The target is an Activator of Hsp90 ATPase homologue 1/2-like C-terminal domain-containing protein from Kribbella, represented here by this sequence: MPTWKLHFKSGPSDVYRALSTPGGRSRYWADAPESDGTISFTFPDGSTTQARIEEAVQDRRYRFTWYDDRVLTFNLTPDEDGGTDLTVIGQDGPHLSDDVSILLRLKAWVDFGVDLRNHDDTRSTGYLDG

The starting design is a minibinder of 69 residues: SKRLVKKVAKAIIETAHLIPTFSFRFVRSAARAFSKKARGGRPPSEKLVDRVFKRVVKLLRKNGVKVGN

Predicted starting complex, target first:
């Protein structure tokens, strides 16, 4: 199973909020409201998908499963300086480049306050830049 | 402008272990998004974006980050 590690200077509550809220997800991932344990993603090309929230442990862990049984797990560990060490566990398949793109955008949003998905008026590029 | 270039490069350097090579398109898009934020959300000129992009590519390569098509 592919695993990504990413450090944030921002604390675990900031990282967790970016993962676990519609407002947070909209800044790096997609328009992604939730209802009854399900997150509904709408992407710039009009495509949609849904994920079920499997685990939501405040500031520690966020895990969900897409309709096609793909699992994505976010583990948050505070570091000594008030930041966060994020470990992300994904699954092999056609979505690996999308997962990496989401992580690049997450870093830009959480630590720098920059929304990489809304910088291009055409939004014609792949999800590497949102 | 130097601060802006450094911010873009820092964000990319800190994620460089995630992918083997950053495309020119990605780096340019990042330069545009950071420039837009620096302008309070107003679209930056393409001249500014191009200048920031070129300087960021140079700084990334100096730091061992692969950038290209």
């Amino acid at each position: 199973m592919p695993t990504w590690k990413l450090h944030f200077k921002s604390g675990p509550s900031d990282v967790y909020r970016a993962l676990s809220t519609p407002g947070g997800r909209s800044r790096y991932w997609a328009d992604a409201p939730e209802s009854d344990g399900t997150i509904s993603f709408t992407f710039p090309d009009g495509s949609t998908t849904q994920a079920r929230i499997e685990e939501a442990v405040q500031d520690r862990r966020y895990r969900f499963t897409w309709y096609d049984d793909r699992v994505l797990t976010f583990n948050l560990t505070p570091d000594e300086d008030g930041g966060t060490d994020l470990t992300v566990i994904g699954q092999d398949g056609p979505h690996l480049s999308d997962d990496v793109s989401i992580l690049l955008r997450l870093k830009a949003w959480v630590d720098f306050g920059v929304d990489l998905r809304n910088h291009d008026d055409t939004r014609s590029t792949g999800y590497l830049d949102g | 402008s130097k601060r802006l270039v450094k911010k873009v490069a820092k964000a990319i350097i800190e994620t460089a272990h995630l992918i083997p090579t950053f495309s020119f398109r990605f780096v340019r898009s990042a330069a545009r998004a950071f420039s837009k934020k620096a302008r309070g959300g107003r679209p930056p000129s393409e001249k500014l974006v191009d200048r920031v992009f070129k300087r960021v590519v140079k700084l990334l390569r100096k730091n061992g980050v692969k950038v290209g098509n």

The site centres on a helical stretch of the target carrying Val100, Leu104, Lys107, Ala108 and Phe112. It is flanked by a strand bearing Trp4, Lys5 and Leu6, and by a loop containing Gly113, Val114 and Leu116. The binder meets this largely hydrophobic surface with its first two helices and the loop between them. All structures and binding outcomes described here come from computation, not measurement.

## Step 1: Ala30

The first mutation takes binder alanine 30 to tryptophan in helix 2, where the alanine only grazes target Leu116. When introduced into this binder, it is predicted to improve binding, and the variant becomes the current lead.

Trp30 lies against target Leu104, Ala108 and Leu116 and hydrogen-bonds to Asp129. The indole probably fills hydrophobic space that a methyl group leaves empty. Elsewhere, binder Lys7 gains contact with target Phe112, while binder Phe22 and Ala33 lose their packing.

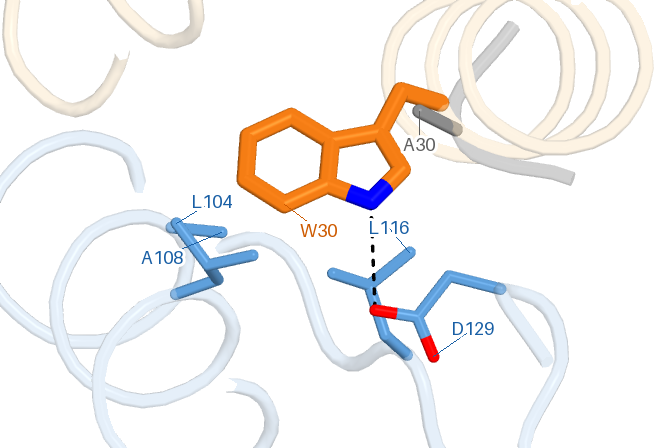
Binder alanine 30 (gray) to tryptophan (orange), with target Leu104, Ala108, Leu116 and Asp129 in blue. The close-ups each come from a single predicted structure, whose polar contacts are dashed; the text goes by what most predictions agree on, which may be fewer bonds.

## Step 2: Arg25

Binder arginine 25, which brushes target Asp129 and Gly130 from helix 2, is changed to alanine. Once this mutation is introduced, the binder is expected to be neither appreciably tighter nor weaker, and the current lead stands.

Ala25 makes no lasting contact, and binder Lys7 leaves target Phe112. The arginine appears to contribute little, despite the nearby aspartate.

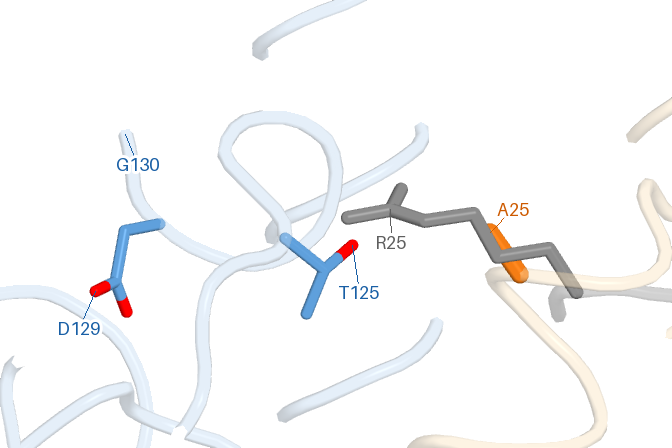
Binder arginine 25 to alanine, near target Thr125, Asp129 and Gly130.

## Step 3: Ala11 and Leu18

In binder helix 1, alanine 11 to valine is paired with leucine 18 to lysine. Ala11 rests on target Phe112, and Leu18 on target Trp4, Leu6 and Leu104. Per the model, the pair probably impairs recognition of the target severely, and it is discarded.

The variant cannot be placed reliably on the target. A charge in the hydrophobic surroundings of binder position 18 is a plausible cause, although β-branched valine may also suit the helix poorly.

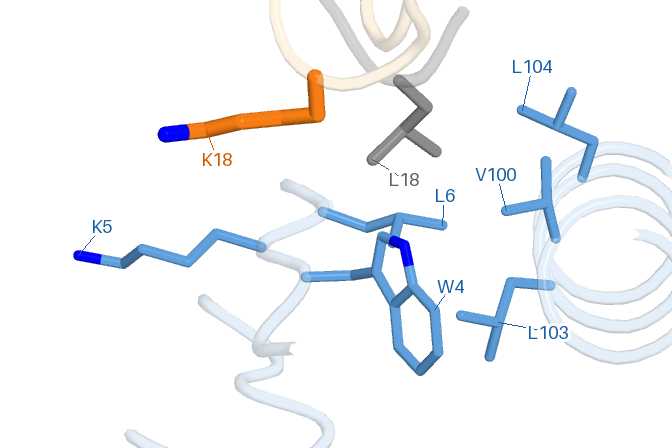
Binder leucine 18 to lysine, with target Trp4, Leu6, Val100 and Leu104.

## Step 4: Lys7 and Ile19

This step changes binder lysine 7 to arginine and isoleucine 19 to leucine. Lys7, in helix 1, leans on target Phe112, while Ile19, in the loop, skims target Val100 and Leu104. In silico, these mutations should not appreciably alter affinity, and the current lead is unchanged.

Arg7 hydrogen-bonds to the backbone of target Phe112, and Leu19 settles against target Val100 and Leu104. Binder Ala33 regains target Leu116, but binder Leu18 loses target Leu6, so gains and losses may cancel.

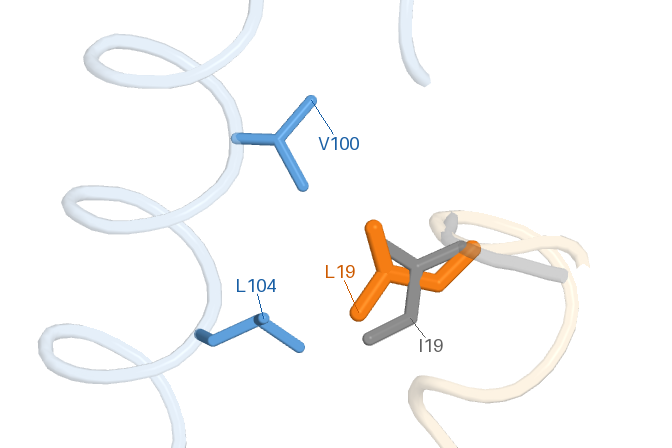
Binder isoleucine 19 to leucine, beside target Val100 and Leu104.

## Step 5: Phe34

Binder phenylalanine 34, which sits in helix 2 against target Phe112 and Val114, is changed to leucine. Predicted binding, given this mutation, drops sharply, so Phe34 stays.

No dependable binding arrangement emerges. Since leucine is also hydrophobic, the position seems to require the size or flat face of the ring.

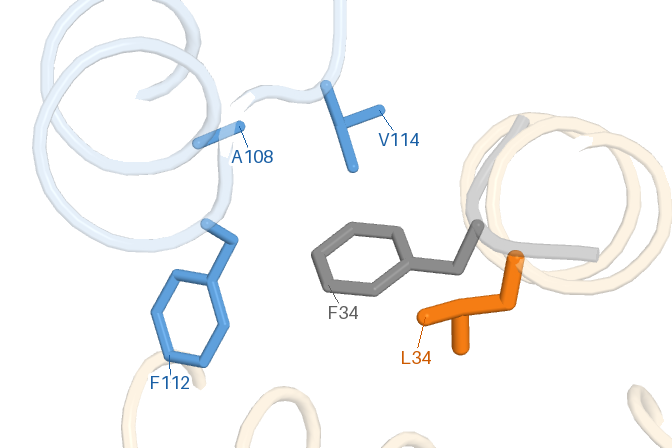
Binder phenylalanine 34 to leucine, overlaid on the earlier design's pose, with target Ala108, Phe112 and Val114.

## Step 6: Ser29 and Lys37

In binder helix 2, serine 29 to arginine accompanies lysine 37 to tyrosine. Ser29 hydrogen-bonds to the backbone of target Leu128, and Lys37 runs along target Gly113 and Val114. For this pair, computed binding is much lower, and neither mutation is kept.

The modelled complex is too uncertain to yield contacts. A rigid ring may fit the target loop less well than flexible lysine, but this step cannot separate the two mutations.

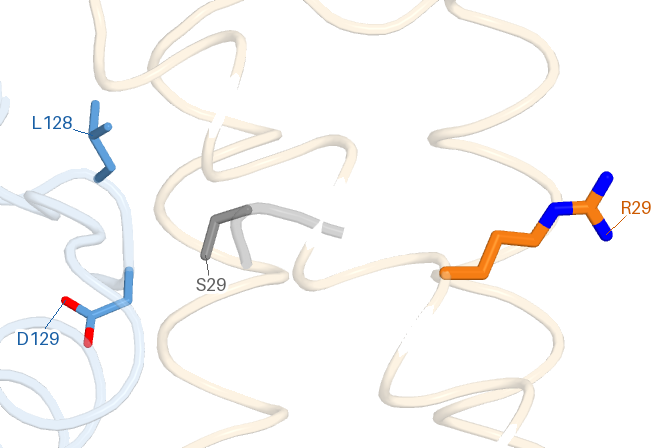
Binder serine 29 to arginine, overlaid on the earlier design's pose, with target Leu128 and Asp129.

## Step 7: Arg25 and Ser29

Binder arginine 25 to methionine and serine 29 to glutamine alter the residues that respectively brush target Asp129 and Gly130 and bond to the backbone of target Leu128. When introduced together, they have essentially no predicted effect on binding, and the current lead remains.

Binder Met25 and Phe26 now contact target Leu128, while binder Gln29 hydrogen-bonds to the backbone of target Leu116, which binder Ala33 also touches. These contacts do not explain why there is no gain.

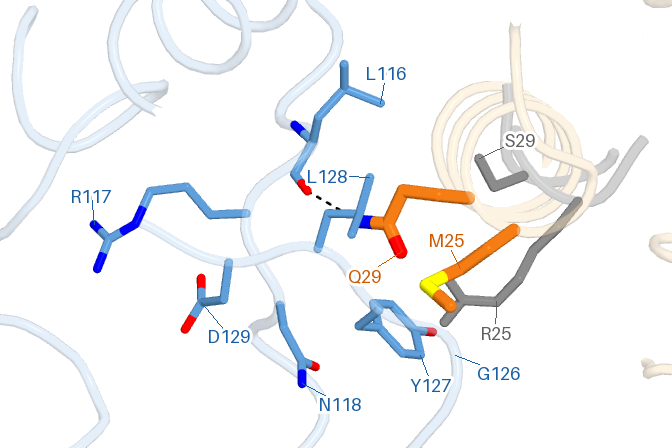
Binder serine 29 to glutamine and arginine 25 to methionine, with target Leu116, Leu128 and Asp129.

## Step 8: Lys7 and Lys37

Here binder lysine 7 goes to aspartate and lysine 37 to phenylalanine. The former contacts target Phe112, the latter target Gly113 and Val114. Once both mutations are introduced, the design becomes a far weaker binder in the model and is set aside.

Its position on the target is unresolved. A ring at binder position 37 is again suspect, although the aspartate could also contribute by reversing a charge and shortening a side chain.

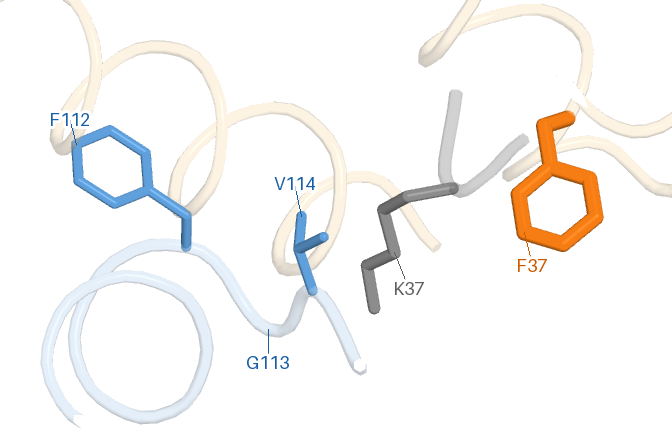
Binder lysine 37 to phenylalanine, overlaid on the earlier design's pose, with target Phe112, Gly113 and Val114.

## Step 9: Ile19

Binder isoleucine 19 to alanine trims the loop residue that lightly touches target Val100 and Leu104. Per the model, this probably impairs recognition, and it is not adopted.

Ala19 has no persistent partner on the target. Even marginal cover of this hydrophobic patch seems useful, or the larger side chain may help shape the binder loop.

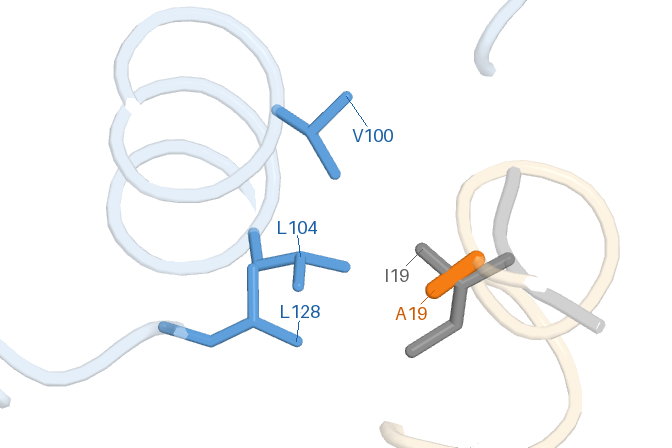
Binder isoleucine 19 to alanine, with target Val100, Leu104 and Leu128.

## Step 10: Phe34

Binder phenylalanine 34 to tyrosine adds a hydroxyl to the ring facing target Phe112 and Val114. In silico, the mutation should lower affinity greatly, and the current lead keeps Phe34.

Tyr34 retains the same partners, but binder Lys7 loses target Phe112 and binder Lys37 loses target Val114. These shifts hardly account for so large an effect, which may reflect the cost of burying a polar group.

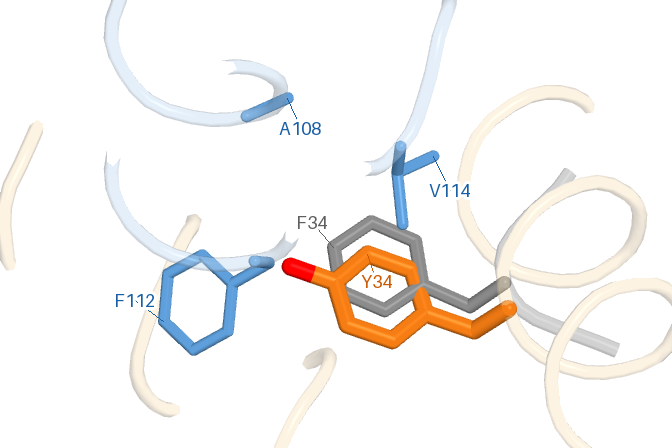
Binder phenylalanine 34 to tyrosine, with target Ala108, Phe112 and Val114.

## Step 11: Ala11 and Ile19

Binder alanine 11 to phenylalanine is combined with isoleucine 19 to leucine. Ala11 contacts target Phe112, and Ile19 just reaches target Val100 and Leu104. Modelled binding, given these mutations, rises, and both join Trp30 in the current lead.

Phe11 nestles among target Leu104, Lys107, Ala108, Phe112 and Leu116, and Leu19 meets target Val100. Binder Ala33 recovers target Leu116, while binder Lys7, Phe26 and Trp30 give up packing on target Phe112, Leu104 and Ala108, respectively. The new ring plausibly fills the centre of the site, since Leu19 was part of a neutral pair in step 4, but neither mutation is tested alone.

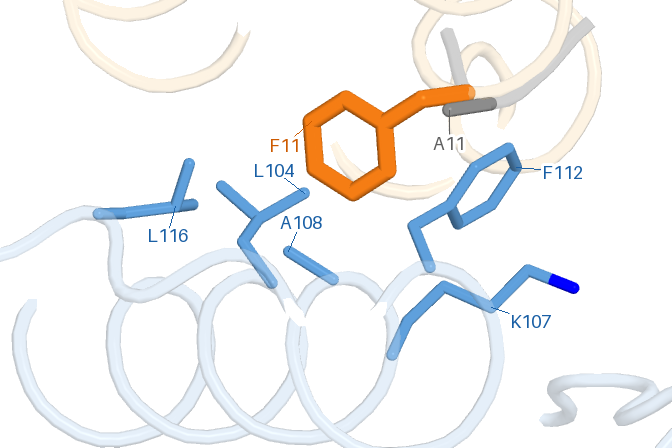
Binder alanine 11 to phenylalanine, among target Leu104, Lys107, Ala108, Phe112 and Leu116.

## Step 12: Lys10 and Glu14

In binder helix 1, lysine 10 changes to methionine and glutamate 14 to arginine. Lys10 lies against target Phe112, while Glu14 forms a salt bridge with target Lys107 and sits near the like charge of target Asp111. For this pair, predicted binding is far lower, and the current lead holds.

No trustworthy complex is obtained. Arginine might suit target Asp111, but it would replace attraction to Lys107 with repulsion, which may matter more. The methionine could share responsibility.

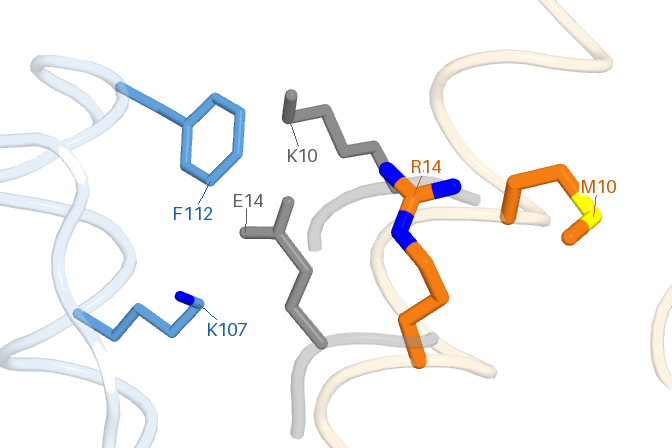
Binder glutamate 14 to arginine and lysine 10 to methionine, with target Lys107 and Phe112.

## Step 13: His17 and Lys37

Binder histidine 17 and lysine 37 both change to tryptophan. His17, in helix 1, hydrogen-bonds to the backbone of target Lys5, and Lys37 adjoins target Gly113 and Val114. When introduced into this binder, the mutations are predicted to impair binding heavily, and both are dropped.

The model finds no convincing placement. Every variant with an aromatic residue at binder position 37 has fared badly, suggesting poor accommodation, but each carries a second mutation. Here, losing the histidine's hydrogen bond may also count.

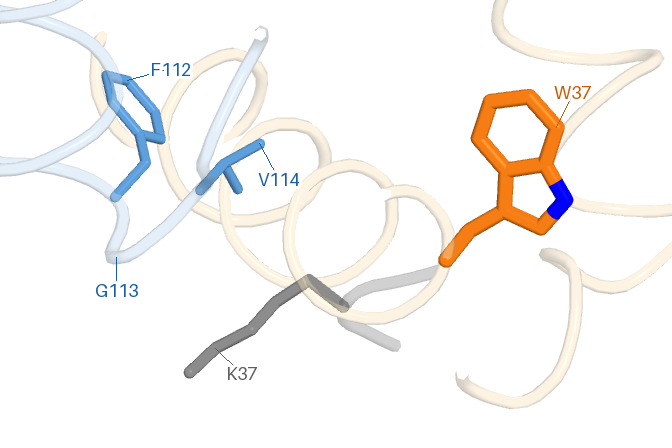
Binder lysine 37 to tryptophan, overlaid on the earlier design's pose, with target Phe112, Gly113 and Val114.

## Step 14: Lys7

Binder lysine 7, now in only glancing contact with target Phe112, is changed to leucine. With this mutation, the design is expected to bind about as tightly as the current lead, which is retained.

Leu7 does rest on target Phe112, but the contact is probably too peripheral to add much.

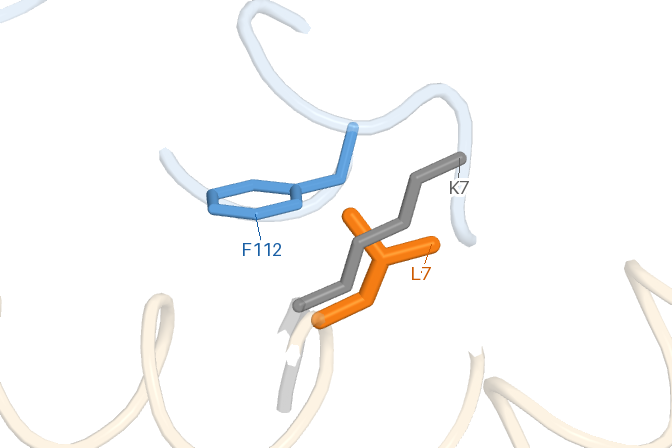
Binder lysine 7 to leucine, beside target Phe112.

## Step 15: Thr15 and Leu18

In binder helix 1, threonine 15 to isoleucine accompanies leucine 18 to phenylalanine. Thr15 contacts target Leu104 and Lys107, and Leu18 contacts target Trp4 and Leu104. Per the model, the pair probably impairs recognition, and it is not carried forward.

Ile15 keeps the threonine's partners, and Phe18 additionally reaches target Leu6, Val100 and Leu103. However, binder Leu19 loses target Val100 and binder Ala33 loses target Leu116. The added bulk may unseat other parts of the interface.

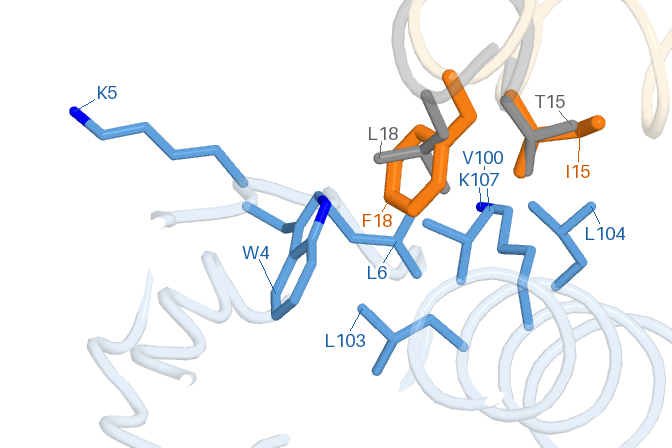
Binder leucine 18 to phenylalanine and threonine 15 to isoleucine, with target Trp4, Leu6, Val100, Leu103, Leu104 and Lys107.

## Step 16: Ser29

Binder serine 29, which in the current lead only grazes target Asp129, is changed to arginine. In silico, this should leave affinity about the same, so serine stays.

Arg29 lies against target Asn118 and hydrogen-bonds to it, perhaps merely replacing bonds to water. Its tolerance here, albeit in a later lead, points to binder Tyr37 as the likelier cause of the decline in step 6.

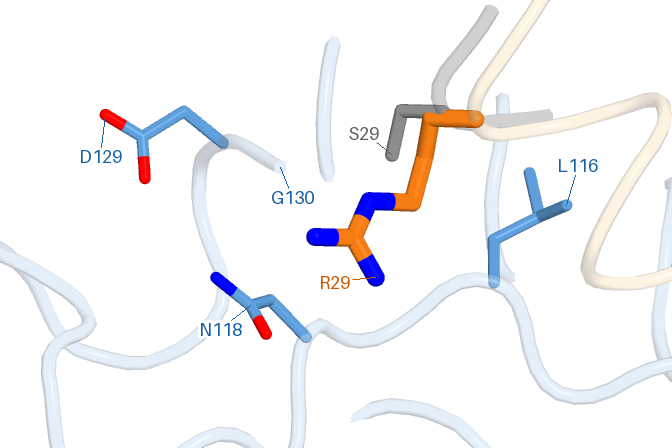
Binder serine 29 to arginine, with target Leu116, Asn118, Asp129 and Gly130.

## The final design and what the target favors

The best design combines alanine 11 to phenylalanine, isoleucine 19 to leucine and alanine 30 to tryptophan. It is predicted to bind far better than the start, with a confidently modelled interface.

Its sequence is: SKRLVKKVAKFIIETAHLLPTFSFRFVRSWARAFSKKARGGRPPSEKLVDRVFKRVVKLLRKNGVKVGN

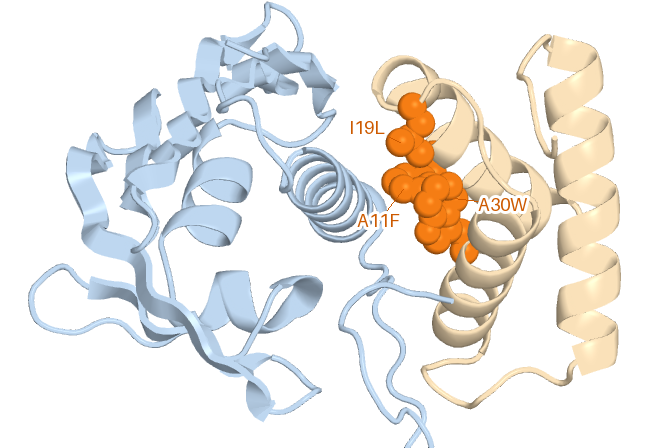
The final complex, with the target pale blue, the binder pale orange and the side chains that differ from the start as orange spheres.

The predictions favor large aromatic side chains at binder positions 11 and 30, covering target Leu104 and Leu116. At binder position 34, against target Phe112 and Val114, they strongly prefer phenylalanine to leucine or tyrosine. Medium-sized aliphatic residues suit binder positions 18 and 19, over target Trp4, Leu104 and Val100. Around this core, the favored binder keeps Glu14 paired with target Lys107, His17 bonded to the backbone of target Lys5, and flexible Lys37 along target Gly113 and Val114.

The predictions disfavor shrinking binder position 19 to alanine. On the less certain evidence of paired mutations, they also disfavor a positive charge at binder position 14 or 18, added bulk at 15 and 18 together, and an aromatic ring at 37. New contacts from binder positions 7, 25 and 29 bring little predicted benefit, so the model appears to reward filling the hydrophobic centre over extending the rim.